# A helical minibinder against a Legionellales DNA primase

The target is a DNA primase from Legionellales, possibly just one domain of it; primases make the short RNA primers that start DNA synthesis. The site combines a loop rich in lysine, arginine and phenylalanine with a largely nonpolar patch on nearby helices. The binder is a helical protein of 89 residues.

Target sequence: MRNKMNRFKKKFNRDSLPNPGQYFREQGLKLTGGGEWKSALCPFHADTNPSLRLRLDSGGFRCMSCGVHGGDVLAFHMQLYKIDFITAAKQLGAWEDRP

Starting binder: DKKLIRDLIKLIKATIDFIEKLIELLEAELDDEEANDAIQPIQHNIRNKYPIENERVDERFERIQEILVERFERIKDILERIRERIRNQ

Predicted complex (target, then binder):
Amino acid sequence: MRNKMNRFKKKFNRDSLPNPGQYFREQGLKLTGGGEWKSALCPFHADTNPSLRLRLDSGGFRCMSCGVHGGDVLAFHMQLYKIDFITAAKQLGAWEDRP
Amino acid sequence: DKKLIRDLIKLIKATIDFIEKLIELLEAELDDEEANDAIQPIQHNIRNKYPIENERVDERFERIQEILVERFERIKDILERIRERIRNQ
Repeated sequence: MRNKMNRFKKKFNRDSLPNPGQYFREQGLKLTGGGEWKSALCPFHADTNPSLRLRLDSGGFRCMSCGVHGGDVLAFHMQLYKIDFITAAKQLGAWEDRP
Repeated sequence: DKKLIRDLIKLIKATIDFIEKLIELLEAELDDEEANDAIQPIQHNIRNKYPIENERVDERFERIQEILVERFERIKDILERIRERIRNQ
């Protein structure tokens, strides 16, 4: 019988992801606007008007110009740096590496 | 009412999508660590693709995923035993 308790243990901890506001500012984004959706210049395409929309509660984002989108800072990080899930989760401190 | 129906439809679509991804993992014949590492990005992608707003519907989806992973583990074990038996013919 296999040891199921250790086999499919969740290594990804979503609660360990960084605060979205702090994360986005660390990526160099200048956030404007007073509502739930902040605006910024999109880093995914050559943008001259603030077309990127961001939620600071979830880290959700969508660019109204190029269409890039995601539901949290992990999705943003993966797409911005073109890296896989586990690598991005490790970089953001949300991957439990120990067995 | 309309929001609830939309979330229930997302639950169904997300469940189907997750099942399809789990089937792909079974076909890939991964070892346990590889399978576990592959399931977590799948769950993350599905959560972002089908964002559920209703808290009770979201809790239901989390429970469904737990059940499906448990079933995946059992099916994976069965397939490994069958494959081993075929090799020993």

None of these binders has been made or assayed, and all structures and binding effects are computed. Each variant is built on, and compared with, the parent sequence, meaning the best design up to that point.

At the outset, the binder's second helix runs along the target's R7–F12 loop and on to D72 and F85. Its third helix meets target R7 and F8.

## The basic loop and its surroundings

Engagement of the target by the R47D+V69M+F72Y variant is predicted to wane. R47D removes a positive charge from beside target R14, which looks sensible, while the other changes alter side chains resting against target F8. The variant cannot be placed reliably, so the cause remains open.

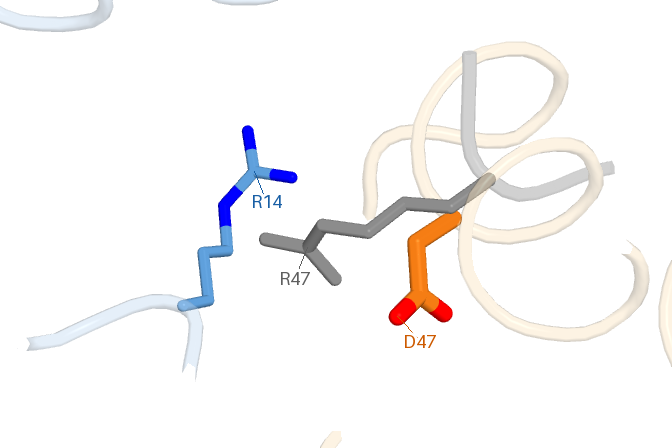
R47D beside target R14, with the old side chain gray, the new one orange and target residues blue. Each close-up shows one of several predicted models, with close polar atoms joined by dashes; some don't hold up in repeat predictions, and the text doesn't count them.

The single change E73D seems, in the model, to hurt binding badly. The binder's E73 lies against target R7 and F8, and with aspartate no dependable complex emerges. Since the charge is conserved, the shorter reach is a plausible cause.

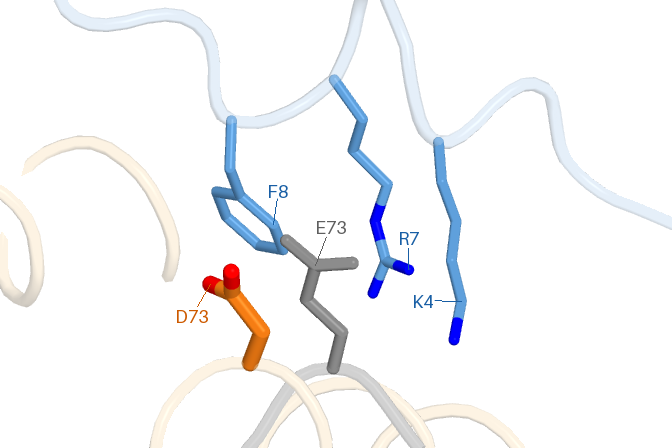
E73D laid onto the parent's pose, near target K4, R7 and F8.

Introduced into the parent sequence, D32R+N36K+E80R produces a predicted loss in binding. Binder D32 forms a salt bridge with target R7, N36 hydrogen-bonds to the backbone of target K9, and E80 has no lasting contact. The new arrangement is uncertain, but added positive charge probably suits this basic loop poorly.

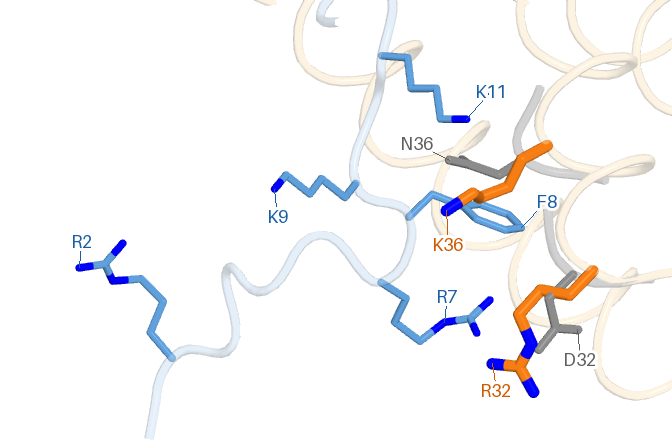
N36K and D32R near target R7, F8, K9 and K11.

From what the model says, I39E likely diminishes binding greatly. The binder's isoleucine offers a nonpolar surface to the ring of target F8. Glutamate leaves the binding mode unresolved, perhaps because a carboxylate is costly to bury against an aromatic ring.

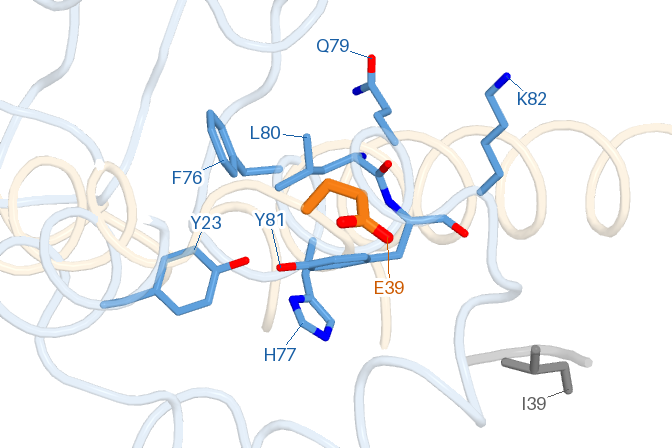
I39E laid onto the parent's pose, with target Y23, F76, H77, L80 and Y81 among the residues drawn.

## The stretch from target F8 to D72 and F85

The predicted effect of E29G+P41E+V69I on binding is a large improvement, and this variant becomes the parent sequence. Binder position 29, in a loop, stays clear of the target. E41 leans on target F85 as the proline did, and I69 keeps the valine's contact with target F8. Binder Q40 trades its side contact with target K11 for one with F85, and N48 gains a hydrogen bond to target D72. Removing a proline may regularize the second helix, although no change is tested alone.

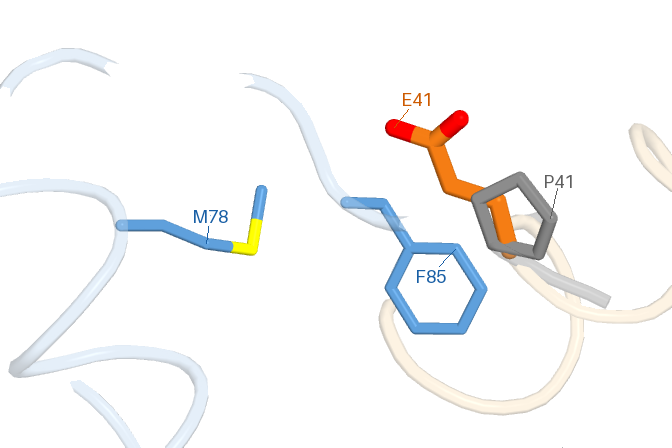
P41E beside target M78 and F85.

Against the target, the Q40V+N48W+I69L form is expected to perform far worse than the parent sequence, and it finds no convincing position. Binder Q40 hydrogen-bonds to the target backbone at K11 and F12, N48 to G71 and D72, and I69 touches F8. Short, branched valine may fill position 40 poorly, and tryptophan may crowd position 48.

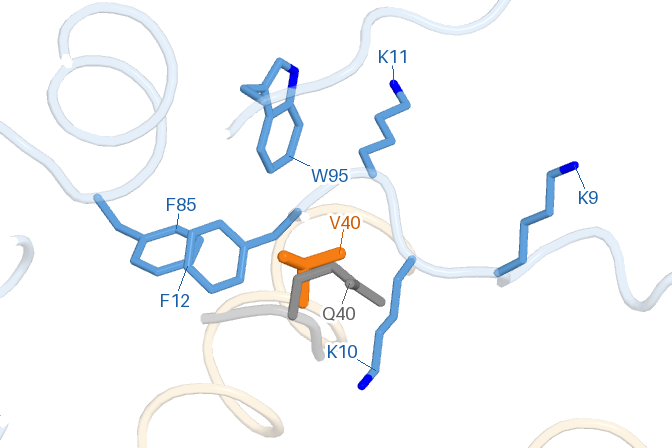
Q40V near target K9–F12, F85 and W95.

With A35L+N48F+E73D, predicted engagement falls sharply, and the placement is doubtful. Binder A35 sits against target F8, where leucine demands more room, and phenylalanine cannot make the side-chain hydrogen bonds of N48. E73D, unfavorable alone in the starting design, might account for the loss by itself.

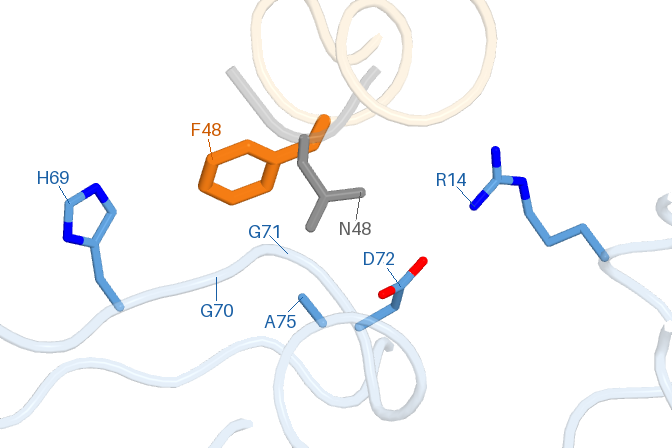
N48F near target R14, G71, D72 and A75.

D32S+E33Q+R47K appears to hurt modelled binding. Serine gives up the salt bridge from binder position 32 to target R7, and binder D37 loses its bridge to target K11. Position 33 still only grazes K11, and K47 stays against target R14. Weaker charge pairing along the loop is a likely explanation.

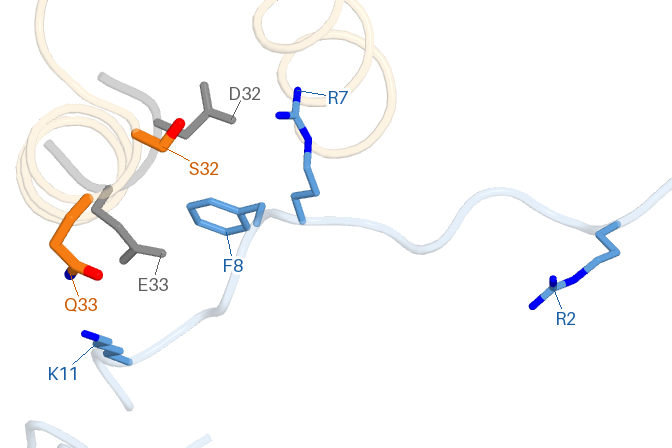
D32S and E33Q near target R7, F8 and K11.

D32A+E41H+D77Q brings a steep drop in computed binding. Binder D32 and D77 both pair with target R7, and neither replacement is charged, while histidine alters the side chain facing target F85. No trustworthy structure is available to separate these effects.

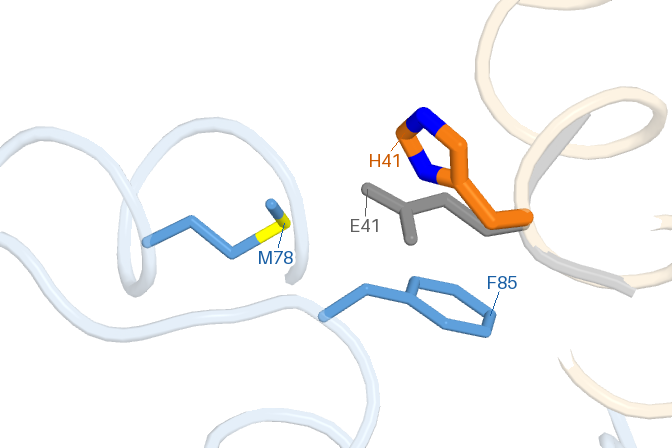
E41H laid onto the parent's pose, beside target M78 and F85.

According to the model, R47Y+N48S+I69W likely diminishes binding. Y47 lets go of target R14, and S48 merely brushes G71 and D72, where asparagine made hydrogen bonds. W69 still meets target F8, but binder D32 loses its bridge to R7. The lost polar contacts may outweigh any relief from repulsion at R14.

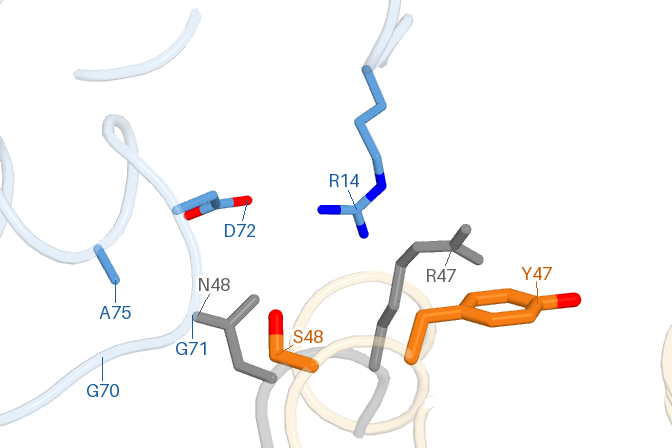
N48S and R47Y near target R14, G71 and D72.

The effect of N48V+F72Y+E73R is a large predicted reduction in binding. V48 touches target G71 and D72 but has no polar side chain to bond with them. Binder Y72 leaves target F8, and R73 keeps F8 but loses R7, plausibly through repulsion. Any of these could contribute.

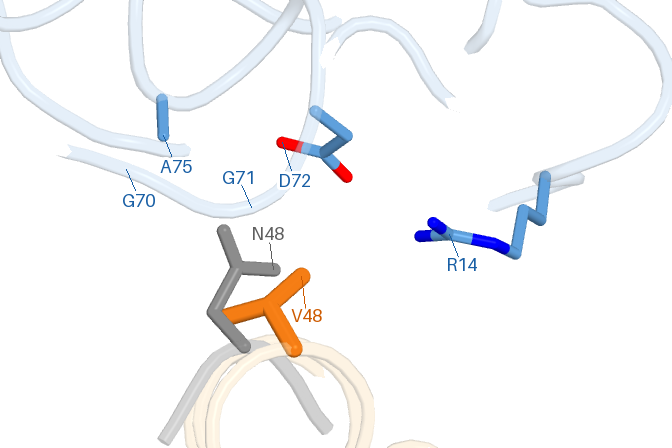
N48V near target G70, G71, D72 and A75.

## The nonpolar patch and the loop beside it

The D32I+Q40F+E41D form is predicted to perform far below the parent sequence, with no well-defined complex. Isoleucine cannot pair with target R7, phenylalanine puts a rigid ring where glutamine bonded to the loop backbone, and aspartate shortens the reach toward target F85. Their separate contributions are unknown.

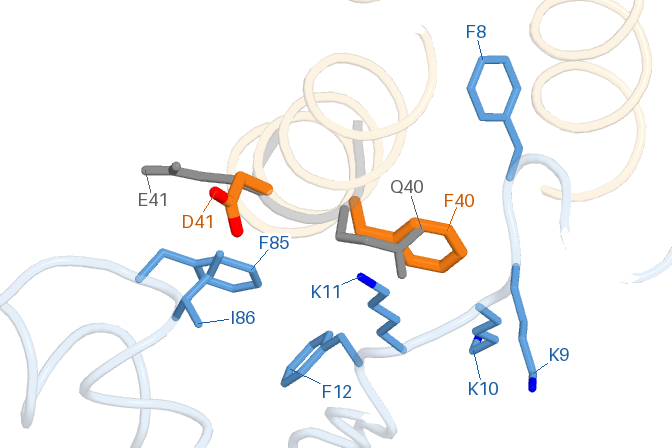
Q40F and E41D laid onto the parent's pose, near target F8–F12, F85 and I86.

Modelled engagement by the H44W variant intensifies, and the change is carried forward. The binder's histidine sits among target F12, L74, A75 and F85 and hydrogen-bonds to D72. Tryptophan keeps all of these and also reaches M78. The larger ring probably fills this nonpolar hollow better while still offering a hydrogen-bond donor. The gain comes even though binder Q40 leaves target F85 and N48 loses its bond to the G71 backbone.

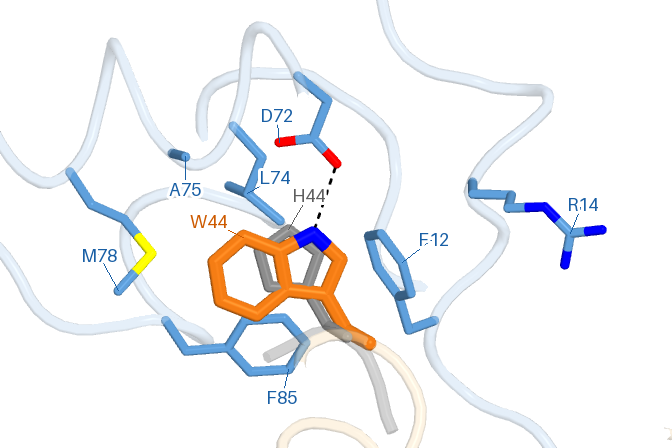
H44W among target F12, D72, L74, A75, M78 and F85.

D32A+E41D+D77L seems to damage predicted binding severely, leaving the binder's position unsettled. The aspartates that pair with target R7 are again removed together, and the side chain facing target F85 is shortened. The resemblance to D32A+E41H+D77Q suggests that R7 needs an acidic partner, though both variants also change position 41.

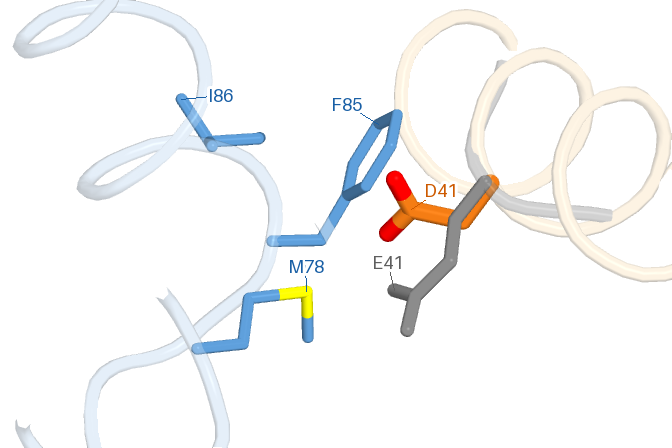
E41D laid onto the parent's pose, near target M78, F85 and I86.

Introduced into the parent sequence, N36E produces essentially no net change in predicted binding and is not kept. Glutamate stays against target F8 but loses the hydrogen bond to the K9 backbone. Binder D32, A35 and F72 slip off F8 as Q40 meets it. Those lost contacts may be dispensable, or negative charge near the basic loop may compensate.

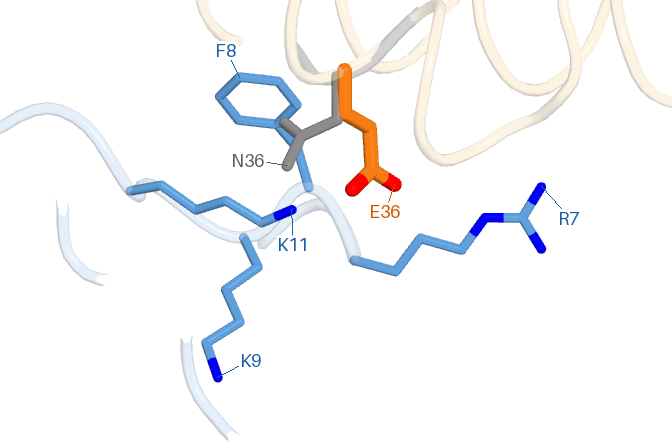
N36E near target R7, F8, K9 and K11.

The model indicates that Q40L+D58L+E73F likely enhances binding, making this the new parent sequence. L40 gives up glutamine's backbone hydrogen bonds and nestles against target F8, K11, F12 and W95. F73 keeps target R7 and F8 and adds K4, while position 58 has no stable contact before or after. Binder E66 also gains a salt bridge to target K10. Nonpolar contact with aromatic rings and the hydrocarbon stems of basic residues probably repays the lost hydrogen bonds, but the credit cannot be divided.

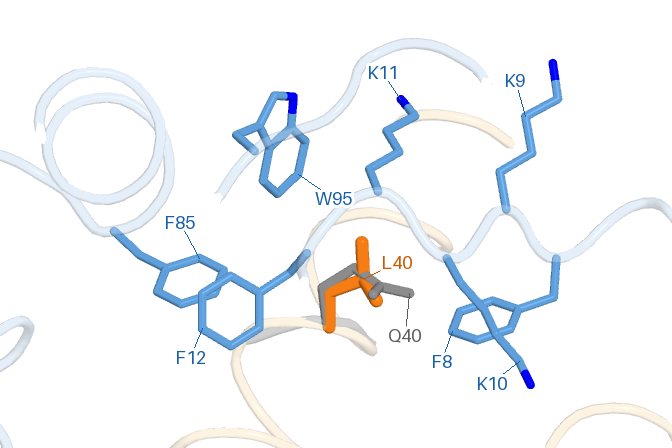
Q40L among target F8–F12, F85 and W95.

## The rim around target F8 and R14

For L40F+R47K+I69L, the computed effect on binding is a large reduction. F40 touches target K10, K11, F12 and W95 but not F8, and binder L69 and I39 lose F8 too. Binder N36 parts from target K9, while K47 keeps a positive charge beside target R14. The larger ring at position 40 may displace the loop, though I69L could also be responsible.

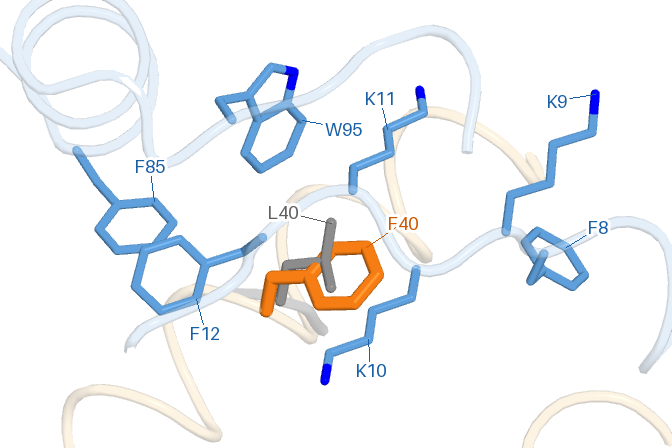
L40F near target F8–F12, F85 and W95.

The N36Q+E41Y+R74E form is expected to fare much worse than the parent sequence. Binder N36 holds target F8 and K9, E41 rests on F85, and R74 only skims K4. The variant's geometry is too uncertain for contacts to explain the result.

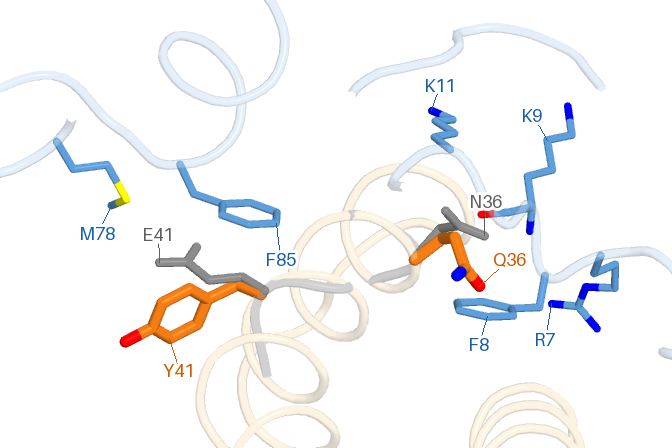
E41Y and N36Q laid onto the parent's pose, near target F8, K9, M78 and F85.

Predicted engagement by the R47Y+R74M+D77E variant persists about unchanged, and the parent sequence stands. Y47 lies against target R14 without the charge repulsion, and binder M74 only grazes target M1. E77 loses the salt bridge to target R7, which binder F73 also leaves. These effects may cancel, or each may be small.

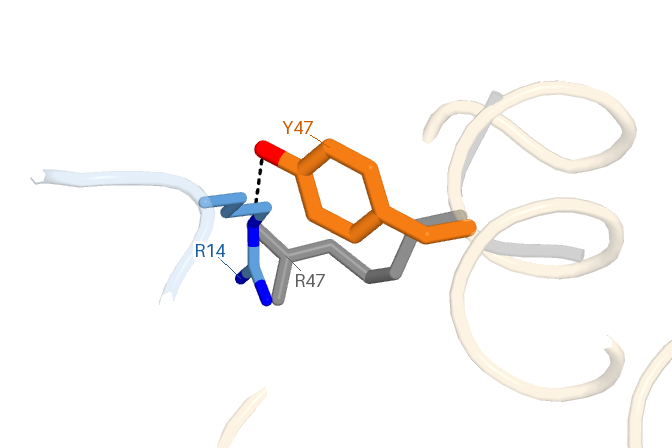
R47Y beside target R14.

## The whole interface

The best design overall carries E29G+Q40L+P41E+H44W+D58L+V69I+E73F. It is predicted to bind far better than the starting design, with a confidently modelled interface.

Final binder: DKKLIRDLIKLIKATIDFIEKLIELLEAGLDDEEANDAILEIQWNIRNKYPIENERVLERFERIQEILIERFFRIKDILERIRERIRNQ

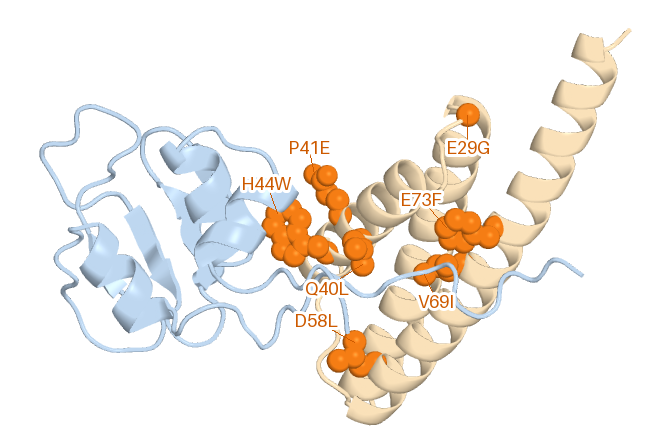
The final complex, with the target pale blue, the binder pale orange and side chains that differ from the start as orange spheres.

The predictions favor a nonpolar center with acidic edges. The clearest single preference is tryptophan at binder position 44, which fills the hollow at target F12, L74, A75, M78 and F85 and bonds to D72. Around target F8, they favor binder I39, L40, I69 and F73, the last three supported only in combination with other changes. Glutamate at binder position 41, facing target F85, carries the same caveat.

At the edges, the favored design keeps binder D32 and D77 against target R7, D37 against K11 and E66 against K10, with N48 bonding to target D72. Every variant that replaces D32 or N48 fares worse, although none does so in isolation. Binder positions 36 and 47 appear more tolerant.

The predictions argue most directly against an acid at binder position 39 and a short aspartate at 73. More tentatively, they disfavor valine or phenylalanine at position 40, added positive charge facing the basic loop, and leaving target R7 without an acidic partner.